# A nanobody against a Duganella plasmid stabilization protein

A phenylalanine on one of the target's helices lies amid a patch of greasy side chains and charged residues, next to a β-strand. This is the site the nanobody faces on a plasmid stabilization system protein from Duganella. Every structure and every change in binding here comes from computation, not from experiment.

Target: MKTRKVIVLDVARADFRKIKRHVKRDFGDLVWDEVNAEFKESIRKIGLNAEGGKNFTELEGVGGENFRMRLVRQTKVVYEFDDEKVLVHMFIHSNMDFRSHLFQRLFDI

Starting nanobody: QVQLQESGGGLVQPGGSLRLSCAASGTTFKSNQMGWYRQAPGKERELVASITEGMFELYAESVEGRFTISRDNVKNTLYLQMNSLKPEDTAMYYCRDLITESWGQGTQVTVSS

Computed backbone of the complex, before any changes:
Amino acid sequence: MKTRKVIVLDVARADFRKIKRHVKRDFGDLVWDEVNAEFKESIRKIGLNAEGGKNFTELEGVGGENFRMRLVRQTKVVYEFDDEKVLVHMFIHSNMDFRSHLFQRLFDI
Amino acid sequence: QVQLQESGGGLVQPGGSLRLSCAASGTTFKSNQMGWYRQAPGKERELVASITEGMFELYAESVEGRFTISRDNVKNTLYLQMNSLKPEDTAMYYCRDLITESWGQGTQVTVSS
Repeated sequence: MKTRKVIVLDVARADFRKIKRHVKRDFGDLVWDEVNAEFKESIRKIGLNAEGGKNFTELEGVGGENFRMRLVRQTKVVYEFDDEKVLVHMFIHSNMDFRSHLFQRLFDI
Repeated sequence: QVQLQESGGGLVQPGGSLRLSCAASGTTFKSNQMGWYRQAPGKERELVASITEGMFELYAESVEGRFTISRDNVKNTLYLQMNSLKPEDTAMYYCRDLITESWGQGTQVTVSS
């Protein structure tokens, strides 16, 4: 079975750092350890079976194919994939408007 | 441009250990995402391990618990610690910058009694 490489895009790495900061600040290091373990497991599953994520239809209008997501607590891990790789595009809170989140990233507000 | 050079391969008995090194030159490890691949005779190259600095390390199922990927940013060096080696680990091992997609030249690991 072929494991796809997993590339986390720079904007998604920034999302992850924000989530880490928030969780550690508001809930402490032990809660962060639990959340981080769940993120790692979700990413591992994506690398083993990228087709197993749910369709993420909010990106259909902006291009790209095979956009999927997995939910880790209240955070969506949004990715796309081809035969060789997975690209992780963003980590967003499940109740956050996707278009607002994408707009903020593009304009670095 | 990143240039990658692997070392540390060799002949080892089953159950033994090796540590592979990959030295990077040119632009440094600004890429936060590196990996080790291997290619056994007659097979395709396969991802063995990858590291996304500050986030996680990922491993192929066949090496989970036996191999450890790590990185030394001071020495600009990527490592693969390989424990409990088996004959099926015999392969040419390559490091790779997953962002630039640059490959090293490879180092041979042979596990045989």

Numbering runs sequentially along each chain, with no antibody scheme, and all edits are to the binder. The phenylalanine is target F16. At the start, the binder's CDR2 covers it and the neighbouring helix bearing K40 and I43, while CDR1 and CDR3 meet the target strand from K5 to V8.

## CDR2 and its neighbouring loops

Problem. Trial 1 makes F56W in CDR2 and L98I in CDR3. What do a larger ring and an earlier branch do?

Solution. The pair ranks far worse than the start. Binder F56 lies against target V8, K40 and I43, and L98 touches target K5 and I7, with a backbone hydrogen bond to K5. The variant has no reliable pose, so we cannot tell which edit is responsible.

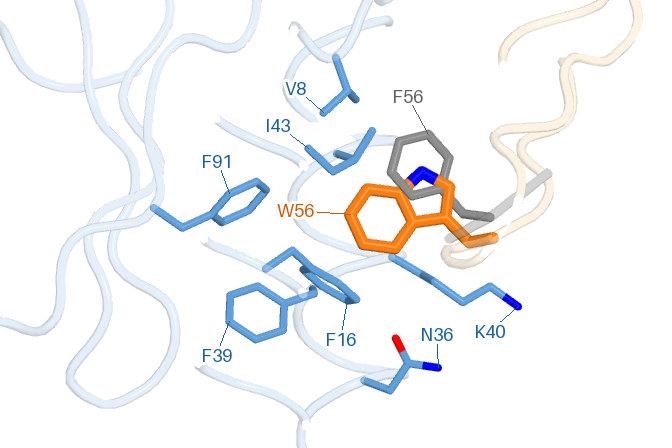
F56W near target V8, F16, F39, K40 and I43, with the old side chain gray, the new one orange and target residues blue. These views use one predicted model apiece and draw its polar contacts as dashes; the text follows the consensus of the predictions, so the two can differ.

Problem. Trial 2 combines N32R in CDR1 with L98G. How does it fare?

Solution. It scores far below the start and cannot be placed with confidence. Binder N32 touches target R13, so arginine might bring like charges together. Glycine removes the side chain that rests on target K5 and I7. Either could matter.

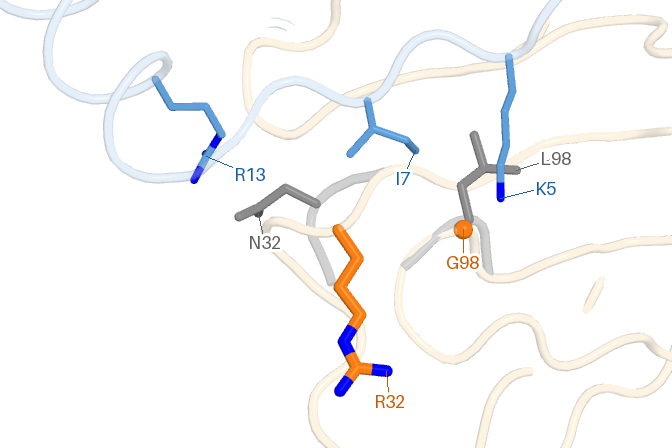
N32R and L98G near target K5, I7 and R13, with the variant laid onto the earlier pose.

Problem. Trial 3 makes F56T alone. Can threonine stand in for a ring?

Solution. The edit is predicted to be very harmful, and the start remains the best design so far. No dependable pose emerges. A small, partly polar side chain probably cannot cover target V8, I43 and the hydrocarbon stem of K40.

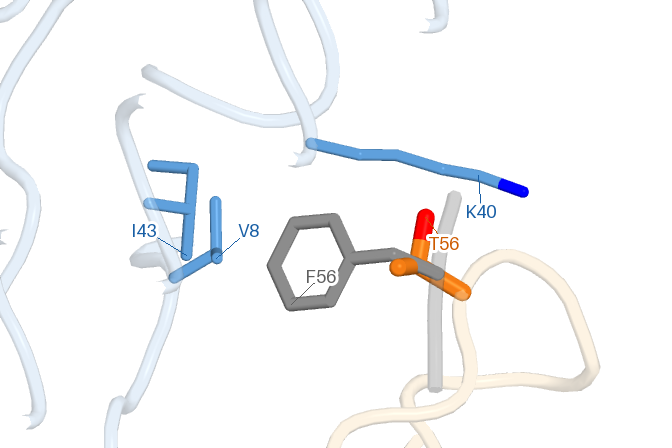
F56T near target V8, K40 and I43, with the variant laid onto the earlier pose.

## The target's strand and the loop after it

Problem. Trial 4 makes T52I in CDR2 and R96Y in CDR3. What follows?

Solution. The pair is predicted to bind better and becomes the best design so far. Binder T52 only grazes target V6 and V8, whereas isoleucine settles against V8 and R13. Binder R96 holds a positive charge near target K5, whereas tyrosine offers that lysine a neutral ring to lie on. Elsewhere, binder F56 reaches target F16 and F39, and binder N32 hydrogen-bonds to target D10, though some strand contacts go. Both edits make chemical sense, but their shares are unknown.

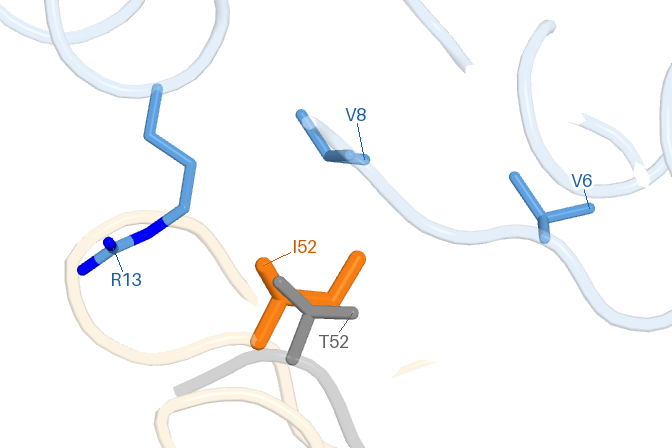
T52I beside target V6, V8 and R13.

Problem. Trial 5 makes Q33S in CDR1 and Y96W. What happens when one side chain shrinks and another grows?

Solution. The variant ranks far worse than the best design so far. Serine keeps the glutamine's hydrogen bond to the backbone of target V8 but loses its packing there, and tryptophan still touches target K5. Binder E101 loses its salt bridge to target K85, and binder I52 and W103 lose contacts too. These scattered changes do not clearly explain so large a drop.

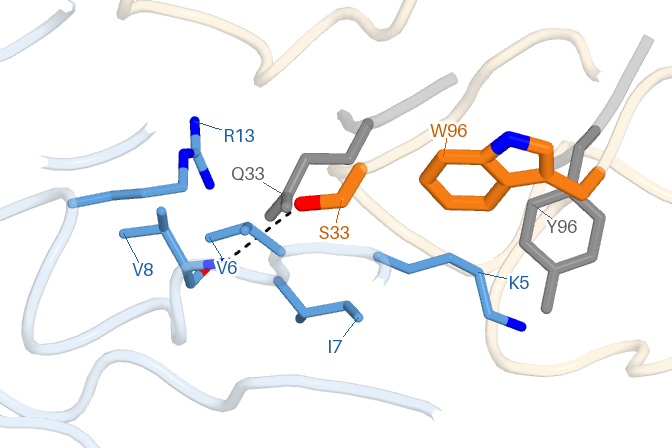
Q33S and Y96W with target K5, V6, I7, V8 and R13.

Problem. Trial 6 makes E101N in CDR3. How much does this charge matter?

Solution. The edit is predicted to be neutral and is not kept. The salt bridge to target K85 disappears, and asparagine merely brushes target K5, while binder Y96 gains a hydrogen bond to K5. Either the bridge contributes little, as is common for solvent-exposed ion pairs, or the new bond compensates.

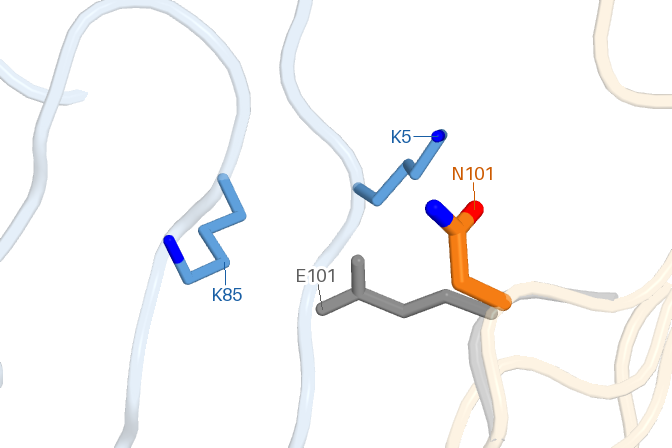
E101N near target K5 and K85.

Problem. Trial 7 makes Q33L and, in CDR2, L58E. What comes of trading polar for greasy and greasy for charged?

Solution. The result scores far below the best design so far, with no trustworthy pose. A leucine side chain cannot make glutamine's hydrogen bond to the backbone of target V8. Glutamate puts a charge where binder L58 touches target I43 and K40. Both are plausible causes.

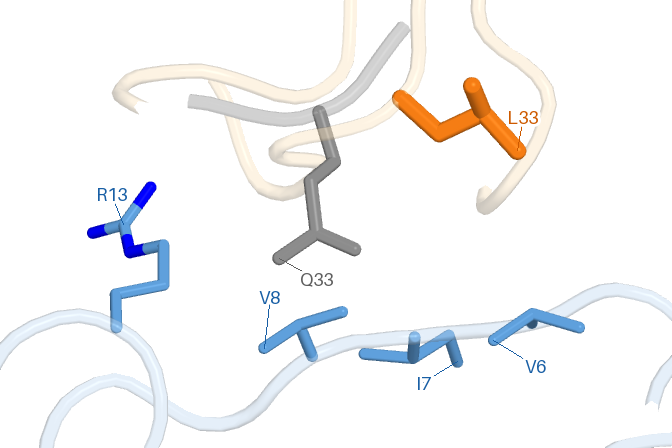
Q33L near target V6, I7, V8 and R13.

Problem. Trial 8 makes N32Y alone. How does a ring do in CDR1?

Solution. It is predicted to be beneficial and is carried forward. Asparagine hydrogen-bonds to target D10 and touches R13. Tyrosine lies against target V8, D10 and R13 and hydrogen-bonds to the backbone of V8 and D10, while binder Q33 gains a bond to the backbone of target V6. The gain likely comes from combining a broad surface with a hydrogen-bonding group.

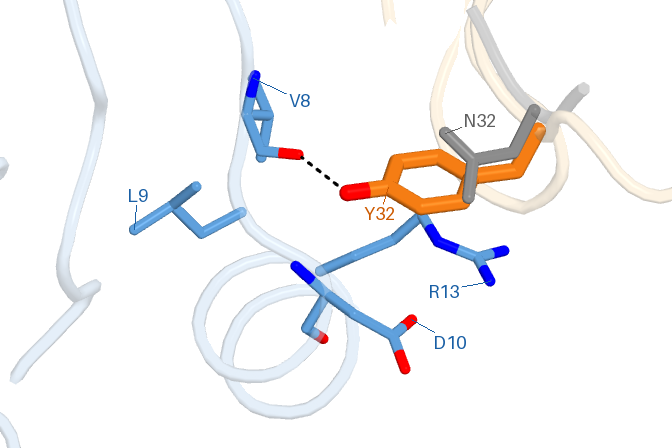
N32Y beside target V8, L9, D10 and R13.

Problem. Trial 9 makes Y32F and Y96R. What if both tyrosines are replaced?

Solution. The variant is predicted to bind worse than the best design so far. Phenylalanine still touches target D10 and R13, but the backbone hydrogen bonds vanish along with the hydroxyl. Arginine again sits near the like charge of target K5, and binder E101 switches from target K85 to K5. Either edit could account for the loss.

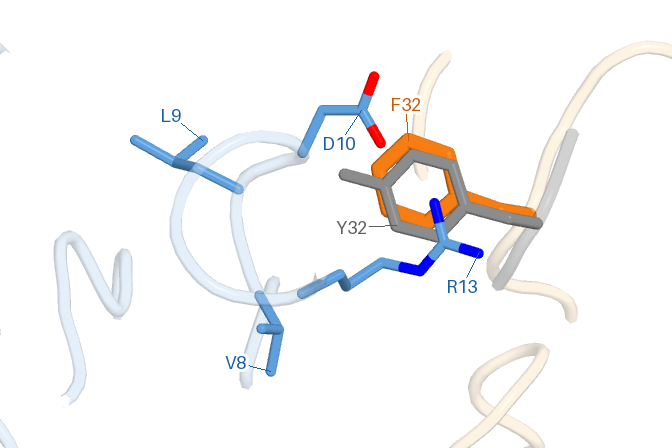
Y32F beside target V8, L9, D10 and R13.

## CDR2 at the helices, CDR3 at the strand

Problem. Trial 10 makes F56Y. What does one added hydroxyl do?

Solution. It is predicted to be strongly deleterious. Binder F56 nestles among target F16, F39 and K40, and tyrosine keeps F16 and K40 but loses F39. The pocket seems to lack either room or a partner for a polar tip.

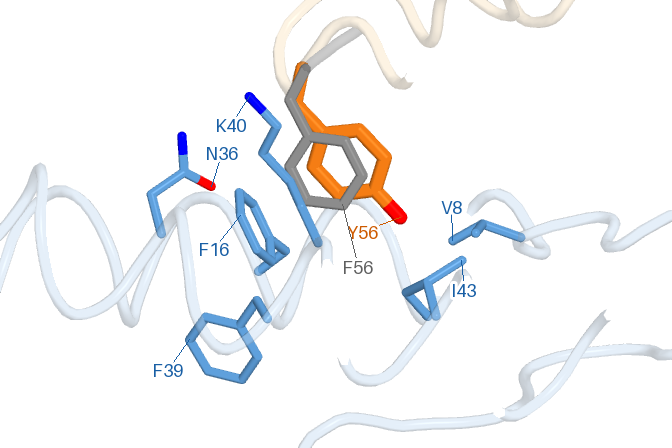
F56Y among target V8, F16, N36, F39, K40 and I43.

Problem. Trial 11 makes F56D and L98A. How do two smaller side chains fare?

Solution. They rank far worse than the best design so far. Aspartate hydrogen-bonds to target N36 but gives up the ring's contacts with F16, F39 and K40, and binder M55 loses target R13 and F91. Alanine still touches target I7, as leucine does. One polar bond is probably a poor exchange for hydrophobic burial, though the edits are not separated.

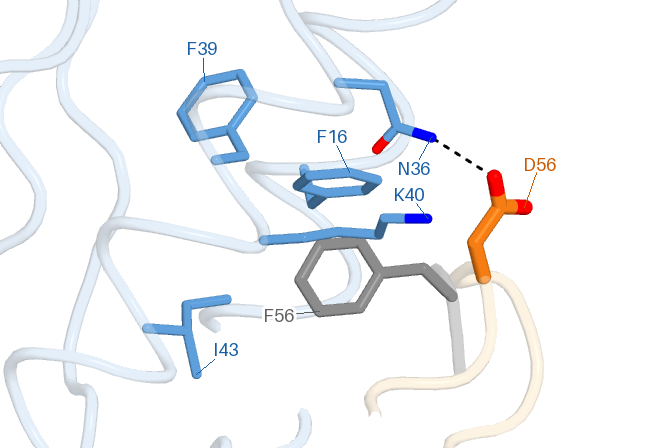
F56D among target F16, N36, F39, K40 and I43.

Problem. Trial 12 makes F56G and, in CDR3, I99F. Can a ring be taken from one loop and added to another?

Solution. The variant scores far below the best design so far. It also docks differently, with binder G56 just skimming target R99 and F103. Binder position 99, formerly in faint contact with target I7, now meets target H89. Without the ring at 56, the original pose may have lost its anchor.

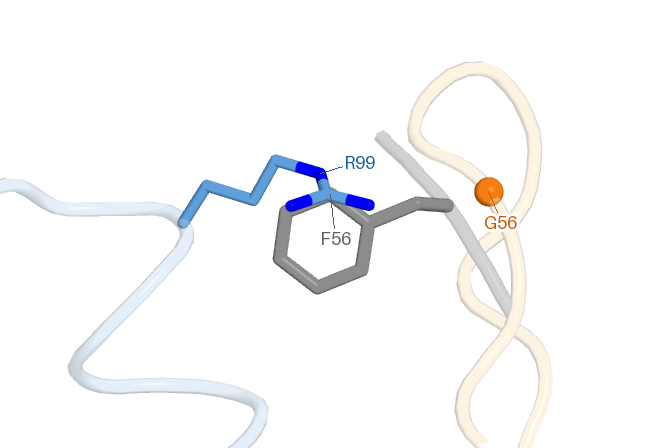
F56G near target R99, with the old binder laid onto the new pose.

Problem. Trial 13 pairs E57D in CDR2 with Y96R. What does this combination do?

Solution. It is predicted to be harmful. Binder E57 hardly reaches target K40, and aspartate makes a backbone hydrogen bond to it. Arginine replaces the ring on target K5 with a like charge, and binder L98 and W103 lose their strand contacts. Y96R is shared with trial 9, which makes it the likelier cause, although it is never tried alone.

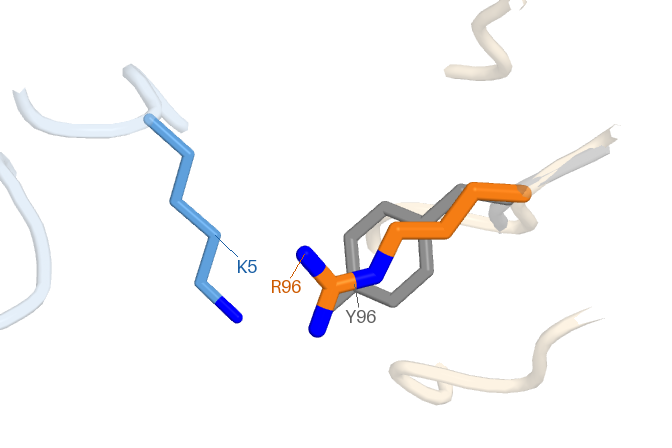
Y96R beside target K5.

Problem. Trial 14 makes F56P. Will a different kind of ring serve?

Solution. The variant is predicted to bind much worse. Proline touches target F16, N36 and K40 but misses F39, and a new salt bridge from binder E64 to target K40 does not make up the difference. Proline is probably too short for the pocket, and it also constrains the loop's backbone.

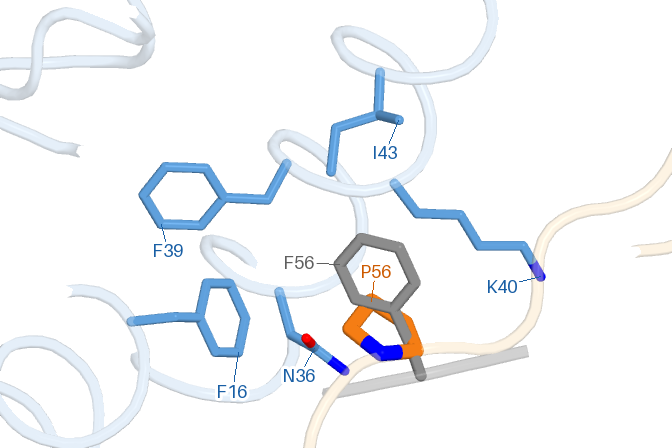
F56P among target F16, N36, F39, K40 and I43.

Problem. Trial 15 makes F56L and E57R. How do these adjacent edits fare?

Solution. They rank far worse than the best design so far, and the pose is too uncertain to read. Leucine may underfill the space among target F16, F39 and K40, while arginine may be repelled by that same lysine.

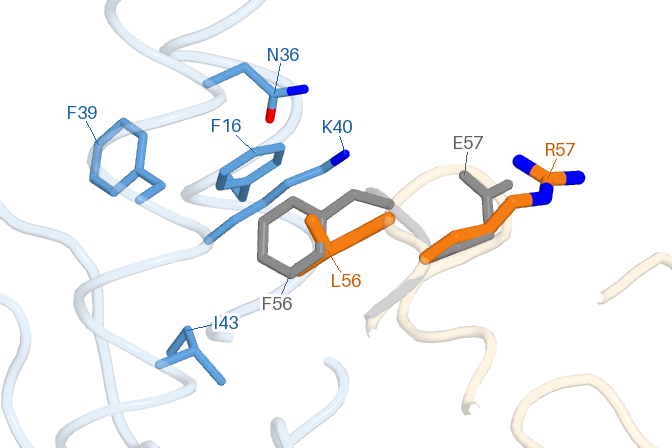
F56L and E57R near target F16, N36, F39, K40 and I43, with the variant laid onto the earlier pose.

## Across the strand and helices

Problem. Trial 16 makes L58V and L98F. What does resizing two hydrophobic residues do?

Solution. The pair scores above the best design so far and takes its place. At binder position 58, contact shifts from target K40 and I43 to I43 and R44. At 98, leucine touches only target I7, whereas phenylalanine spans V6 and I7. Wider coverage of the strand is a reasonable explanation, but valine may contribute too.

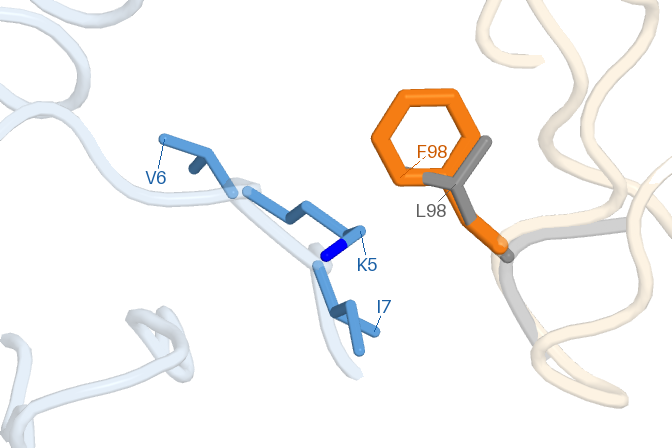
L98F beside target K5, V6 and I7.

Problem. Trial 17 makes Y32W and I52T. What do a larger ring and a restored threonine bring?

Solution. Together they are predicted to be harmless, and neither is kept. Tryptophan retains the hydrogen bond to the backbone of target V8, loses the one to D10 and adds contact with L9. Threonine now touches target V8 and R13, as isoleucine does. Both positions seem to allow some latitude, unless a gain is masking a loss.

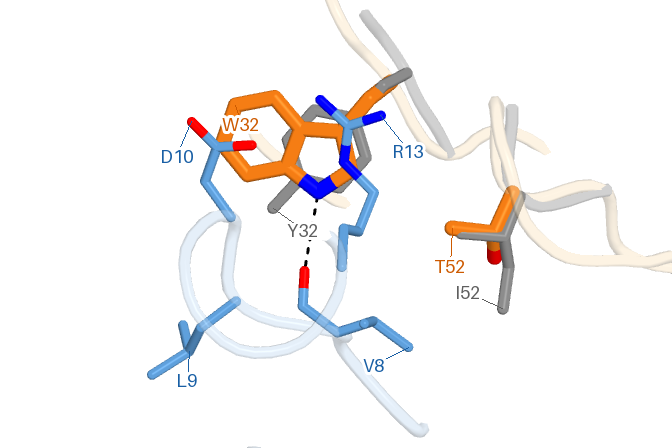
Y32W and I52T with target V8, L9, D10 and R13.

Problem. Trial 18 makes Y32N and, in CDR2, M55I. How does this pair compare?

Solution. It ranks worse than the best design so far. Asparagine bonds to target D10 but lacks tyrosine's hold on the backbone of V8. Binder M55 reaches target V8, R13, F16 and F91, while the shorter isoleucine keeps only R13 and F16. Undoing trial 8 probably costs something, so the methionine's share is uncertain.

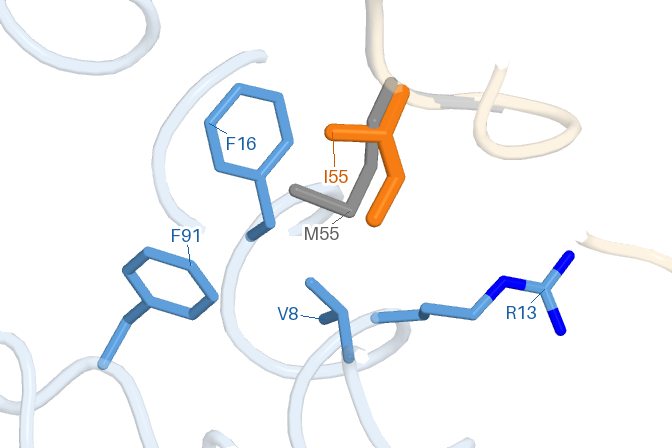
M55I among target V8, R13, F16 and F91.

Problem. Trial 19 makes F56W and Y59W. What do two tryptophans do in CDR2?

Solution. They are predicted to be deleterious. Binder W56 meets the same target residues as phenylalanine: F16, F39, K40 and I43. Position 59 loses its faint contact with target R44, binder V58 leaves target I43 and R44, and binder F98 leaves target V6. The extra bulk may push neighbouring residues off the surface.

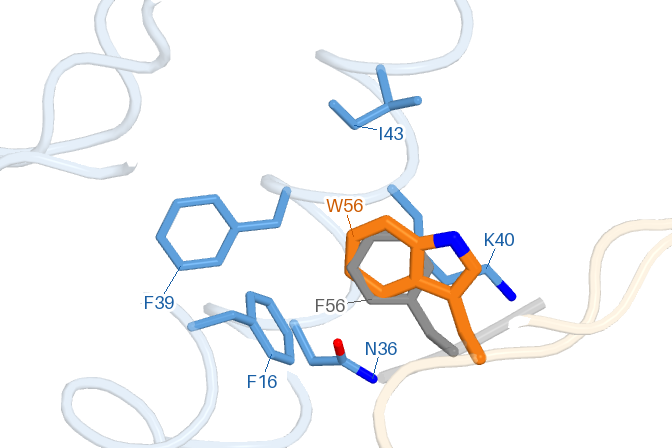
F56W among target F16, N36, F39, K40 and I43.

## What the target wants

The best design overall comes from trial 16 and carries N32Y, T52I, L58V, R96Y and L98F. It is predicted to bind far better than the start, with a confidently modelled interface.

Final nanobody: QVQLQESGGGLVQPGGSLRLSCAASGTTFKSYQMGWYRQAPGKERELVASIIEGMFEVYAESVEGRFTISRDNVKNTLYLQMNSLKPEDTAMYYCYDFITESWGQGTQVTVSS

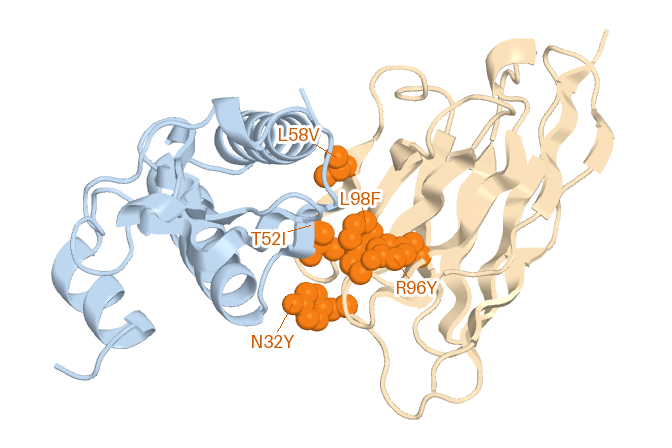
The final complex, with the target pale blue, the binder pale orange and side chains that differ from the start as orange spheres.

At the helices, the predictions favor phenylalanine at binder position 56, set among target F16, F39, K40 and I43. Every variant that replaces it ranks worse, and threonine, tyrosine and proline each do so alone. Around it they favor hydrophobic support from binder M55, which reaches target F91, and V58, which rests on target I43 and R44. Binder position 52 appears to accept isoleucine or threonine.

Along the strand, they favor an aromatic residue that can hydrogen-bond at binder position 32, with Q33 also bonding to the target's backbone. They favor binder Y96 against target K5 and F98 over target V6 and I7, though the evidence for 33, 52, 55, 58, 96 and 98 comes from paired edits. The salt bridge from binder E101 looks dispensable.

The predictions argue against shrinking, enlarging or adding polarity to the ring at 56, against giving up the backbone hydrogen bonds of CDR1, and against placing a positive charge beside target K5.